The target was holo-[acyl-carrier-protein] synthase from Anaerolineae.

Target sequence: MVLGVGIDIVEIKEIADSIQNEAFLRRVFTHAELKAVERYRNKAEHLAGKFAAKEAFMKAIGAGIQQEVWFTQIEVLSDESGKPHIHASGEAEKRMKETNAAQIHVSISHAGDVAVAVVILDR

Starting nanobody sequence: QVQLVESGGGLVQAGGSLRLSCAASGSISRVLMAGWYRQAPGKQRELVAAILSNGNIDYADSVKGRFTLSRDNAKNTVYLQMNSLKPEDTAVYYCNVLSSRNYWGQGTQVTVSS

The predicted pose of the binder on its target:
């Protein structure tokens, strides 16, 4: 049973410029997420995908509760096959459980100048 | 072309209040983070307060409980309400907006006399 859906689209160049700001970088991405992209030539593309996924997750849990959720509580990492997964912790996890969701599905795509992510909260 | 216009700085006695404004002129795309930095003479520029795209607000420890960051999305404006001002709050305050580019204001002087 689908309990929430969120989608977000972000311009990769906005992320490329924004990750030069240390305050933004530290407040949005976990250490593990930053480590995971070190192997890529196109780091900004991968970080844009993670950012879109975090925004999509916040939309899926509902309007008006996003302000208490920190971006770093929504960790987006890929398994060995390259499939993205979200691990929610702290307030993000609490808000997800308030929707009665037990599973988080995420898909991330890049095309041209943009990254897009969809998040589905499922029972 | 975007310009950030800061206002509201000035001279105030210790314990007083000031309200800083930062208005964007021109078309700004999605804002990822916006806020205020300050720089006192001979010191490094430091983050004072920032608001992220999800509305989450973070403050420097030295200003928590005294300063309040807010935004008016309809006016593309960020505000910094500064209460209980101390001489150590004396600095040039800079507006910063992360969007399609990293925009900075020219700075507004805040001077708190003892």
């Amino acid at each position: 049973m689908v309990l929430g859906v969120g989608i977000d689209i972000v311009e990769i160049k906005e992320i490329a410029d924004s990750i030069q700001n240390e305050a933004f970088l530290r407040r949005v991405f976990t250490h593990a997420e930053l480590k995971a992209v070190e192997r890529y030539r196109n780091k900004a593309e991968h970080l844009a995908g993670k950012f879109a996924a975090k925004e999509a997750f916040m939309k899926a849990i509902g309007a008006g509760i996003q302000q208490e959720v920190w971006f770093t509580q929504i960790e987006v990492l890929s398994d060995e096959s390259g499939k993205p997964h979200i691990h929610a912790s702290g307030e993000a996890e609490k808000r997800m459980k308030e929707t009665n969701a037990a599973q988080i599905h995420v898909s991330i795509s890049h095309a041209g100048d943009v990254a897009v992510a969809v998040v589905i909260l499922d029972r | 072309q975007v310009q950030l216009v800061e206002s509201g700085g000035g001279l105030v006695q210790a314990g007083g209040s000031l309200r800083l404004s930062c208005a964007a002129s021109g078309s700004i795309s999605r804002v990822l983070m916006a806020g205020w930095y300050r720089q006192a003479p001979g010191k490094q520029r430091e983050l004072v307060a920032a608001i992220l795209s999800n509305g989450n607000i973070d403050y420097a420890d030295s200003v928590k409980g005294r300063f309040t960051l807010s935004r008016d999305n309809a006016k593309n404006t960020v505000y910094l309400q500064m209460n209980s001002l101390k001489p150590e709050d004396t600095a040039v305050y800079y507006c910063n907006v992360l969007s399609s580019r990293n925009y900075w204001g020219q700075g507004t002087q805040v001077t708190v006399s003892s």

All structures and outcomes here were computed, not measured experimentally.

Round 1 assessed the binder's Arg30Asn/Leu32Ile/Gly55Thr variant, and its predicted binding was far weaker than that of the baseline, the starting design. Arg30 had formed salt bridges with target Asp8 and Glu55, while Leu32 had rested against target Glu14, Phe24 and Phe51. The variant could not be placed reliably. Losing the positive charge was a plausible cause, though no replacement was tested alone.

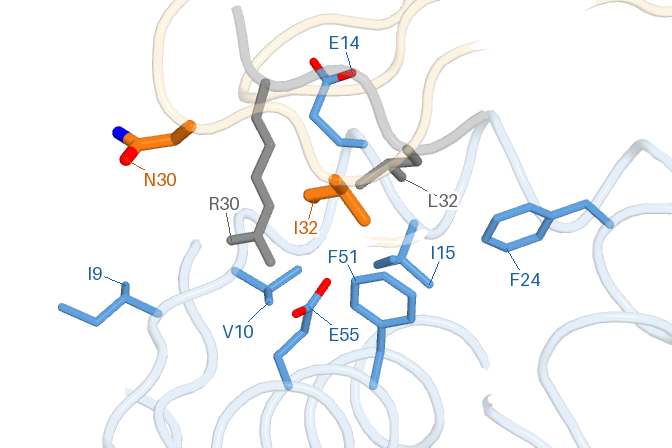
Arg30Asn and Leu32Ile near target Glu14, Phe51 and Glu55, with old side chains gray, new ones orange and target residues blue. In every panel, a dashed line is a polar contact in that particular model; the discussion ignores those that don't recur across predictions.

With Arg30His/Met33Leu/Asn54Phe in place in round 2, modelled binding was far weaker than for the baseline. Binder Met33 had touched target Ala23 and Phe24, and Asn54 had fitted against target Met58 and Phe71 while hydrogen bonding to the Val69 backbone. No trustworthy complex emerged. Mostly neutral histidine may have been a poor substitute for arginine, or phenylalanine too bulky.

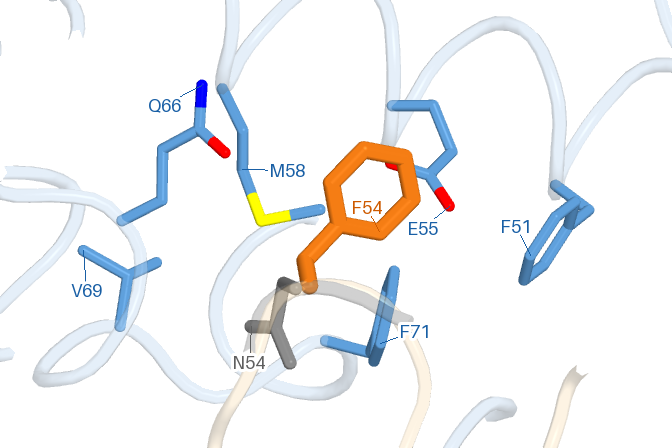
Asn54Phe overlaid on the earlier pose, near target Met58, Val69 and Phe71.

Once Asn54Glu was introduced in round 3, binding was expected to decrease sharply. The binding mode became uncertain, but a likely problem was placing a negative charge beside the target's nonpolar Met58 and Phe71.

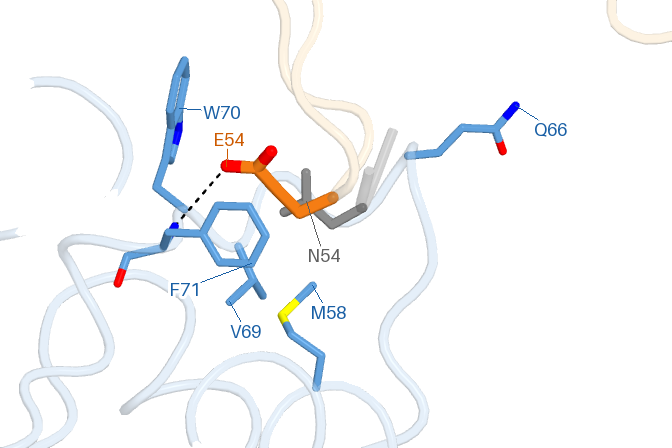
Asn54Glu beside target Met58, Val69 and Phe71.

Round 4 evaluated Asn54Ser, which was predicted to bind about as strongly as the baseline and was not kept. Serine still touched target Met58 and Phe71 but lost the hydrogen bond to the Val69 backbone. That bond therefore seemed dispensable when the side chain stayed small and neutral.

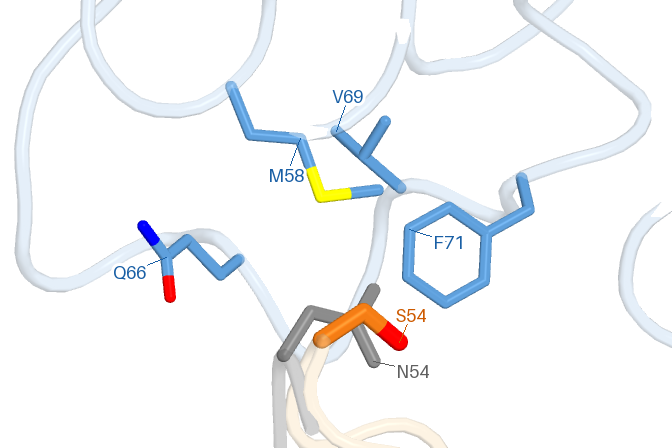
Asn54Ser beside target Met58, Val69 and Phe71.

For predicted binding, Leu98Arg in round 5 was highly detrimental. This CDR3 leucine had lain against target Ser18, Asn21 and Phe24. Arginine gave no dependable pose, perhaps because a long, charged side chain fitted poorly there.

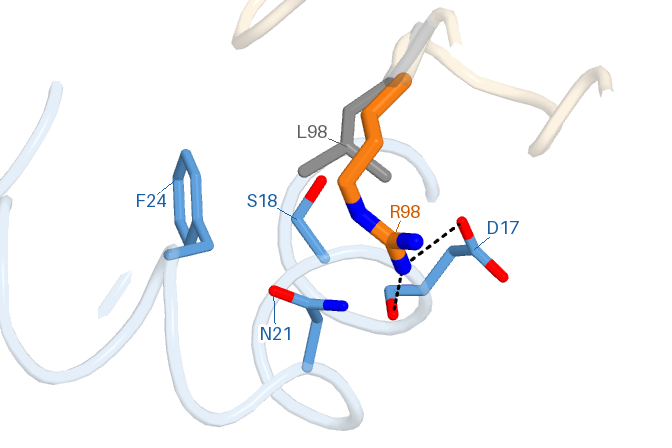
Leu98Arg near target Ser18, Asn21 and Phe24.

The Ser100Gly variant in round 6 gained predicted affinity and became the baseline. The CDR3 serine had only grazed target Glu14 and Asp17, whereas glycine hydrogen bonded to Glu14 through its own backbone. Removing the side chain may have let the loop settle against the target helix.

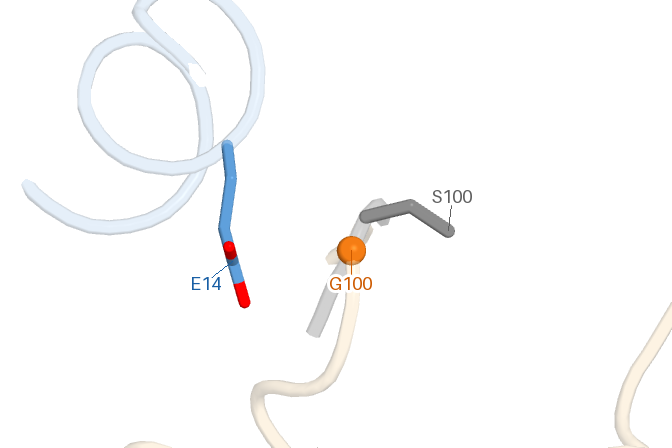
Ser100Gly beside target Glu14.

Round 7 assessed Asn102His, and its computed binding was far weaker than the baseline's. Asn102, in CDR3, had only marginal contact with target Asp17 and Asn21 at this stage, and the variant had no reliable placement. The contacts did not explain so large a loss.

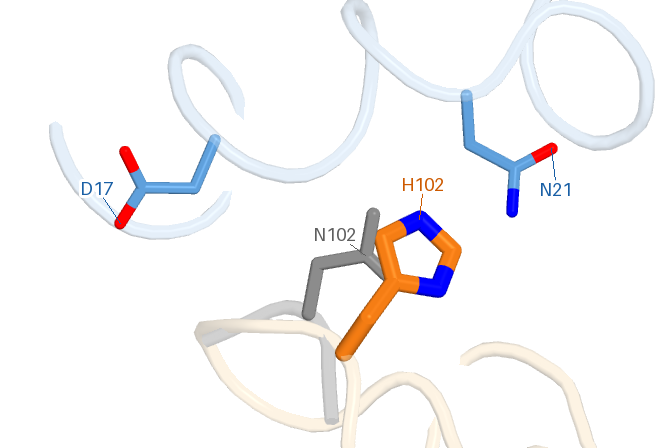
Asn102His near target Asp17 and Asn21.

With Leu32Arg/Leu52Asp/Asp58Ile in place in round 8, predicted binding was far weaker. Binder Arg32 made salt bridges with target Asp8 and Glu14. However, Asp52 put a charge against target Phe71, where leucine had been, and Ile58 gave up a salt bridge to target Arg27 while still touching Trp70. The binder also shifted, losing contacts with target Asn21, Ala23 and Met58. Together these costs apparently outweighed the new charge pairs.

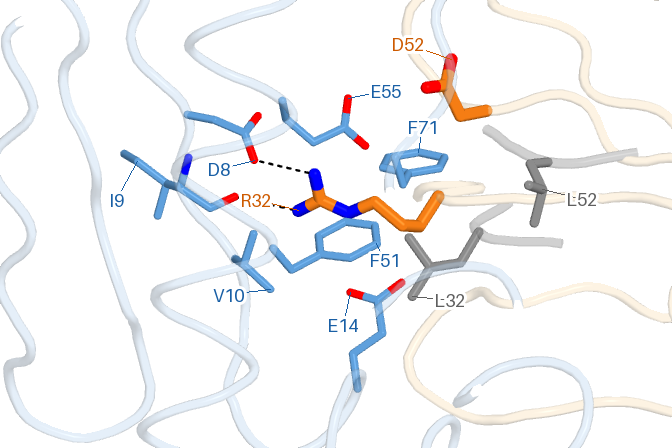
Leu32Arg and Leu52Asp near target Asp8, Glu14 and Phe71.

Once Met33Gln was introduced in round 9, binding was expected to fall far below the baseline. The CDR1 methionine had covered target Ala23 and Phe24, and no credible complex was found with glutamine. Since the two are similar in length, a polar amide on this hydrophobic patch was the likely trouble.

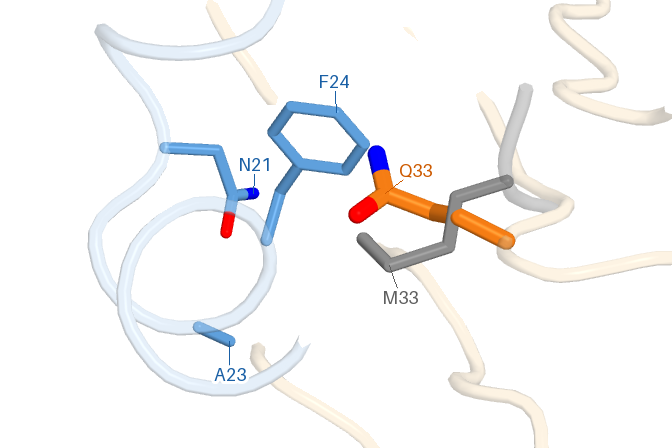
Met33Gln beside target Ala23 and Phe24.

Round 10 evaluated Asn56Lys, which was predicted to bind more strongly and joined Ser100Gly in the baseline. The CDR2 asparagine had hydrogen bonded to the backbone of target Gln67 and Val69 and touched Gln67 and Trp70. Lysine lost those bonds but lay along target Gln67, Glu68, Val69 and Trp70. Broader packing probably compensated, perhaps helped by the nearby acid, although no salt bridge appeared.

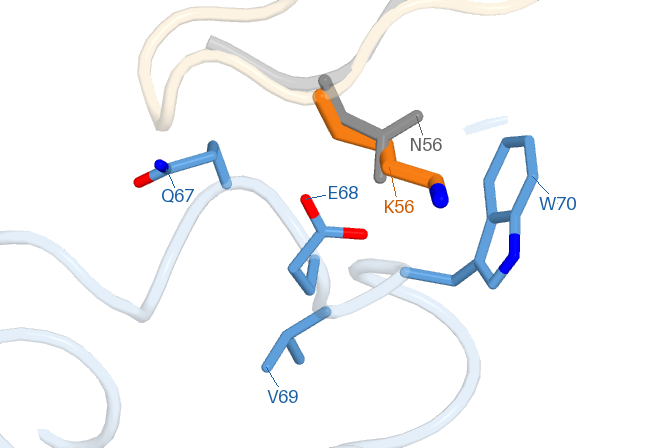
Asn56Lys along target Gln67, Glu68, Val69 and Trp70.

As far as modelled binding went, Leu98Thr in round 11 was detrimental. Threonine still reached target Ser18 and Phe24 and now hydrogen bonded to Asn21. Binder Asn102 also bonded to that asparagine, and binder Arg30 regained its salt bridge with target Glu55. These polar gains seemingly could not replace leucine's larger nonpolar surface.

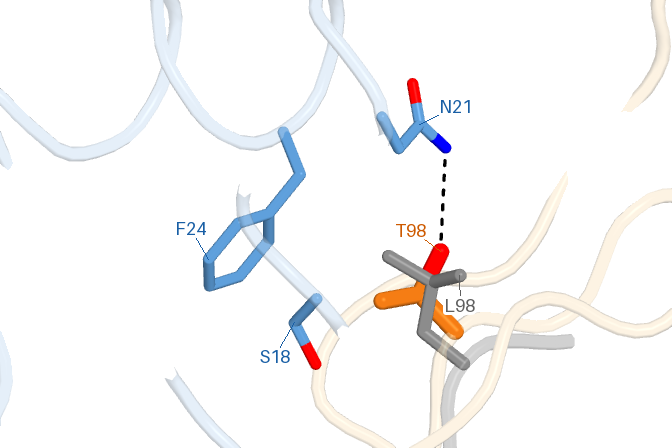
Leu98Thr near target Ser18, Asn21 and Phe24.

The Leu52Ile/Ser53Gly/Ser99Gly variant in round 12 lost predicted affinity. Ile52 reached target Phe24, Arg27 and Val28 as well as Phe71, but Gly53 lost serine's hydrogen bond to target Glu55, and Gly99 made no lasting contact. Binder Asn54 switched its hydrogen bonds from target Gln66 and Val69 to Glu55. This CDR2 rearrangement may have cost more than the extra packing supplied.

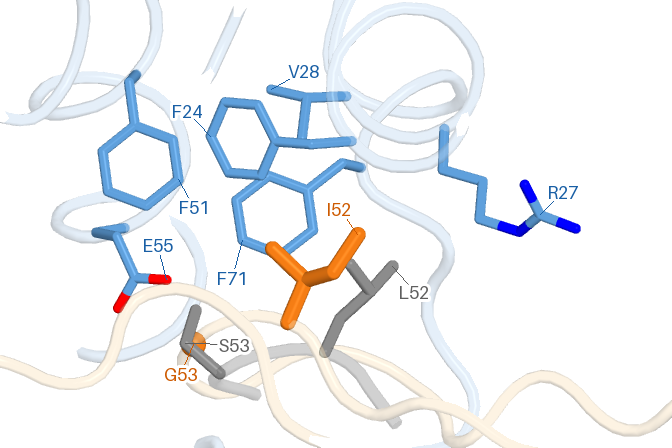
Leu52Ile and Ser53Gly near target Phe24, Glu55 and Phe71.

Round 13 assessed Ser29Val/Asn54Ile/Asp58Glu, and its predicted binding was far weaker than the baseline's. Ser29 had merely brushed target Glu14, but Asn54 had bonded to the backbone of target Gln66 and Val69, and Asp58 had paired with target Arg27. With no reliable structure, both the branched isoleucine and the longer acid remained suspects.

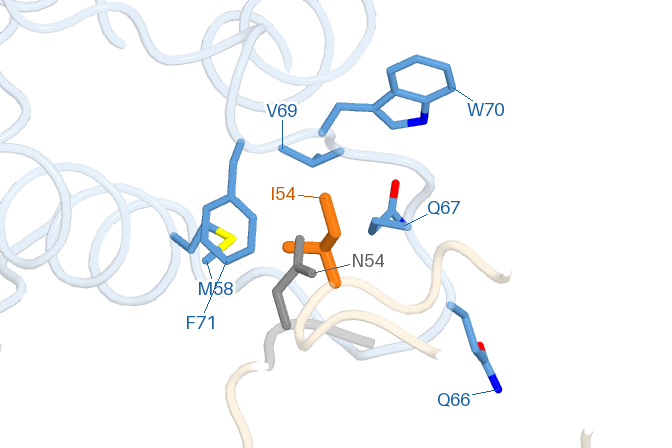
Asn54Ile near target Met58, Gln66 and Val69.

With Leu32Tyr/Ser99Ala/Arg101Gly in place in round 14, computed binding was stronger, and all three replacements entered the baseline. Tyr32 kept leucine's contacts with target Glu14, Phe24 and Phe51, added Val10 and Ile15, and hydrogen bonded to Glu14. Binder Arg30 also recovered its salt bridge to target Glu55. Ala99 made no persistent contact, and Gly101 only skimmed target Asp17. Tyrosine's ring and hydroxyl looked well suited to this partly nonpolar, partly acidic site, but its contribution was never isolated.

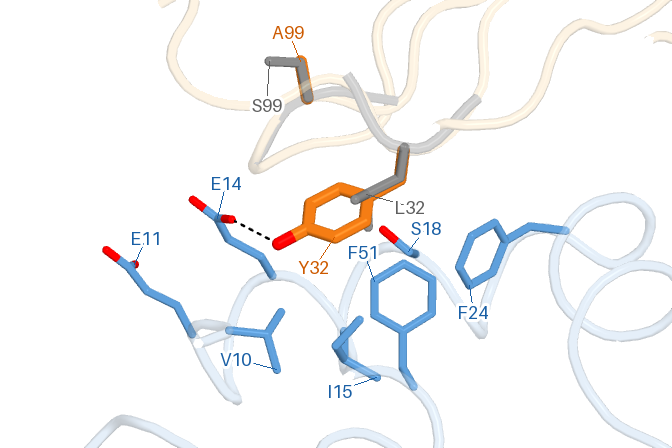
Leu32Tyr and Ser99Ala with target Val10, Glu14, Ile15, Phe24 and Phe51.

Once Leu98His was introduced in round 15, binding was expected to decrease. Histidine hydrogen bonded to target Asn21 but lost leucine's contacts with Ser18 and Phe24, and binder Asn96 lost its own bond to that asparagine. Again, nonpolar packing appeared to matter more here than a new hydrogen bond.

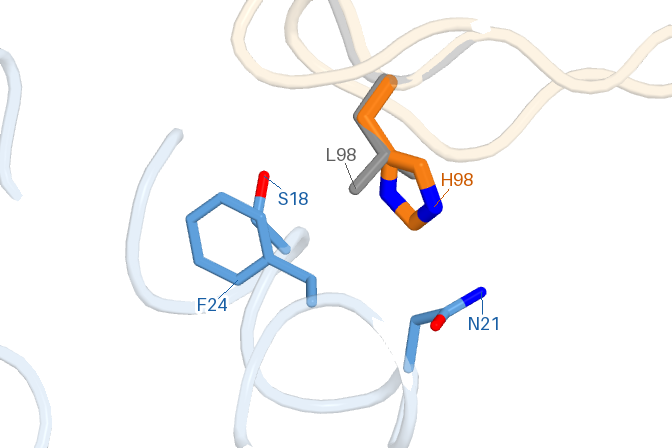
Leu98His near target Ser18, Asn21 and Phe24.

For predicted binding, Gly55Ala in round 16 was neutral, and it was not kept. Both residues made only glancing contact with target Gln67. Binder Asn54 gained a backbone-to-backbone hydrogen bond with that glutamine, without evident benefit.

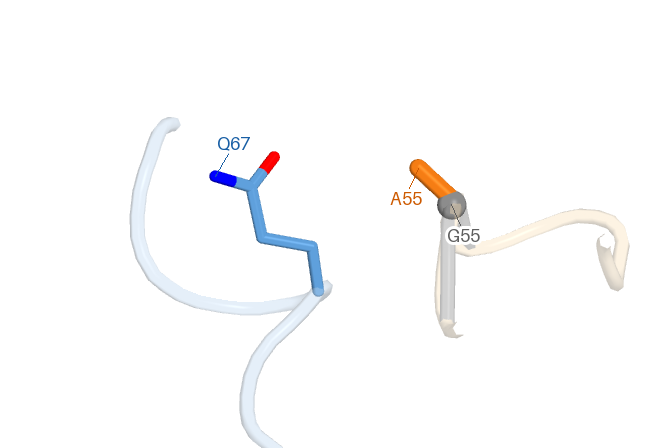
Gly55Ala beside target Gln67.

The best design overall carried Leu32Tyr/Asn56Lys/Ser99Ala/Ser100Gly/Arg101Gly. It had a confidently modelled interface and was predicted to bind far better than the starting nanobody.

Final sequence: QVQLVESGGGLVQAGGSLRLSCAASGSISRVYMAGWYRQAPGKQRELVAAILSNGKIDYADSVKGRFTLSRDNAKNTVYLQMNSLKPEDTAVYYCNVLAGGNYWGQGTQVTVSS

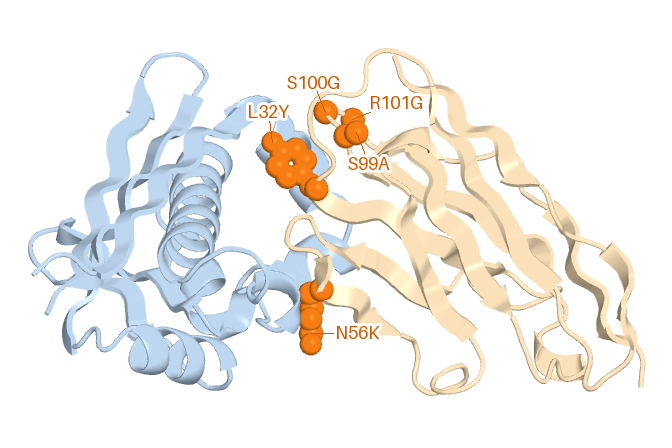
The final complex, with the target pale blue, the binder pale orange and the changed side chains as orange spheres.

In the binder's CDR1, the predictions favored arginine at 30 facing target Asp8 and Glu55, and nonpolar methionine at 33 over target Ala23 and Phe24. Tyrosine at 32, between target Glu14 and its hydrophobic neighbours, was favored as part of a combined change.

In CDR2, the favored designs had a hydrophobic residue at 52 against target Phe71, serine at 53 for target Glu55, and a compact, neutral, polar residue at 54. Lysine at 56 ran along target Gln67 to Trp70, and aspartate at 58 paired with target Arg27. In CDR3, the predictions preferred leucine at 98 against target Phe24 and glycine at 100 near target Glu14.

The clearest things to avoid, each predicted to weaken binding on its own, were glutamine at 33, glutamate at 54, polar or charged residues at 98, and histidine at 102. Extra hydrogen bonds or salt bridges generally did not pay when they came at the expense of nonpolar packing.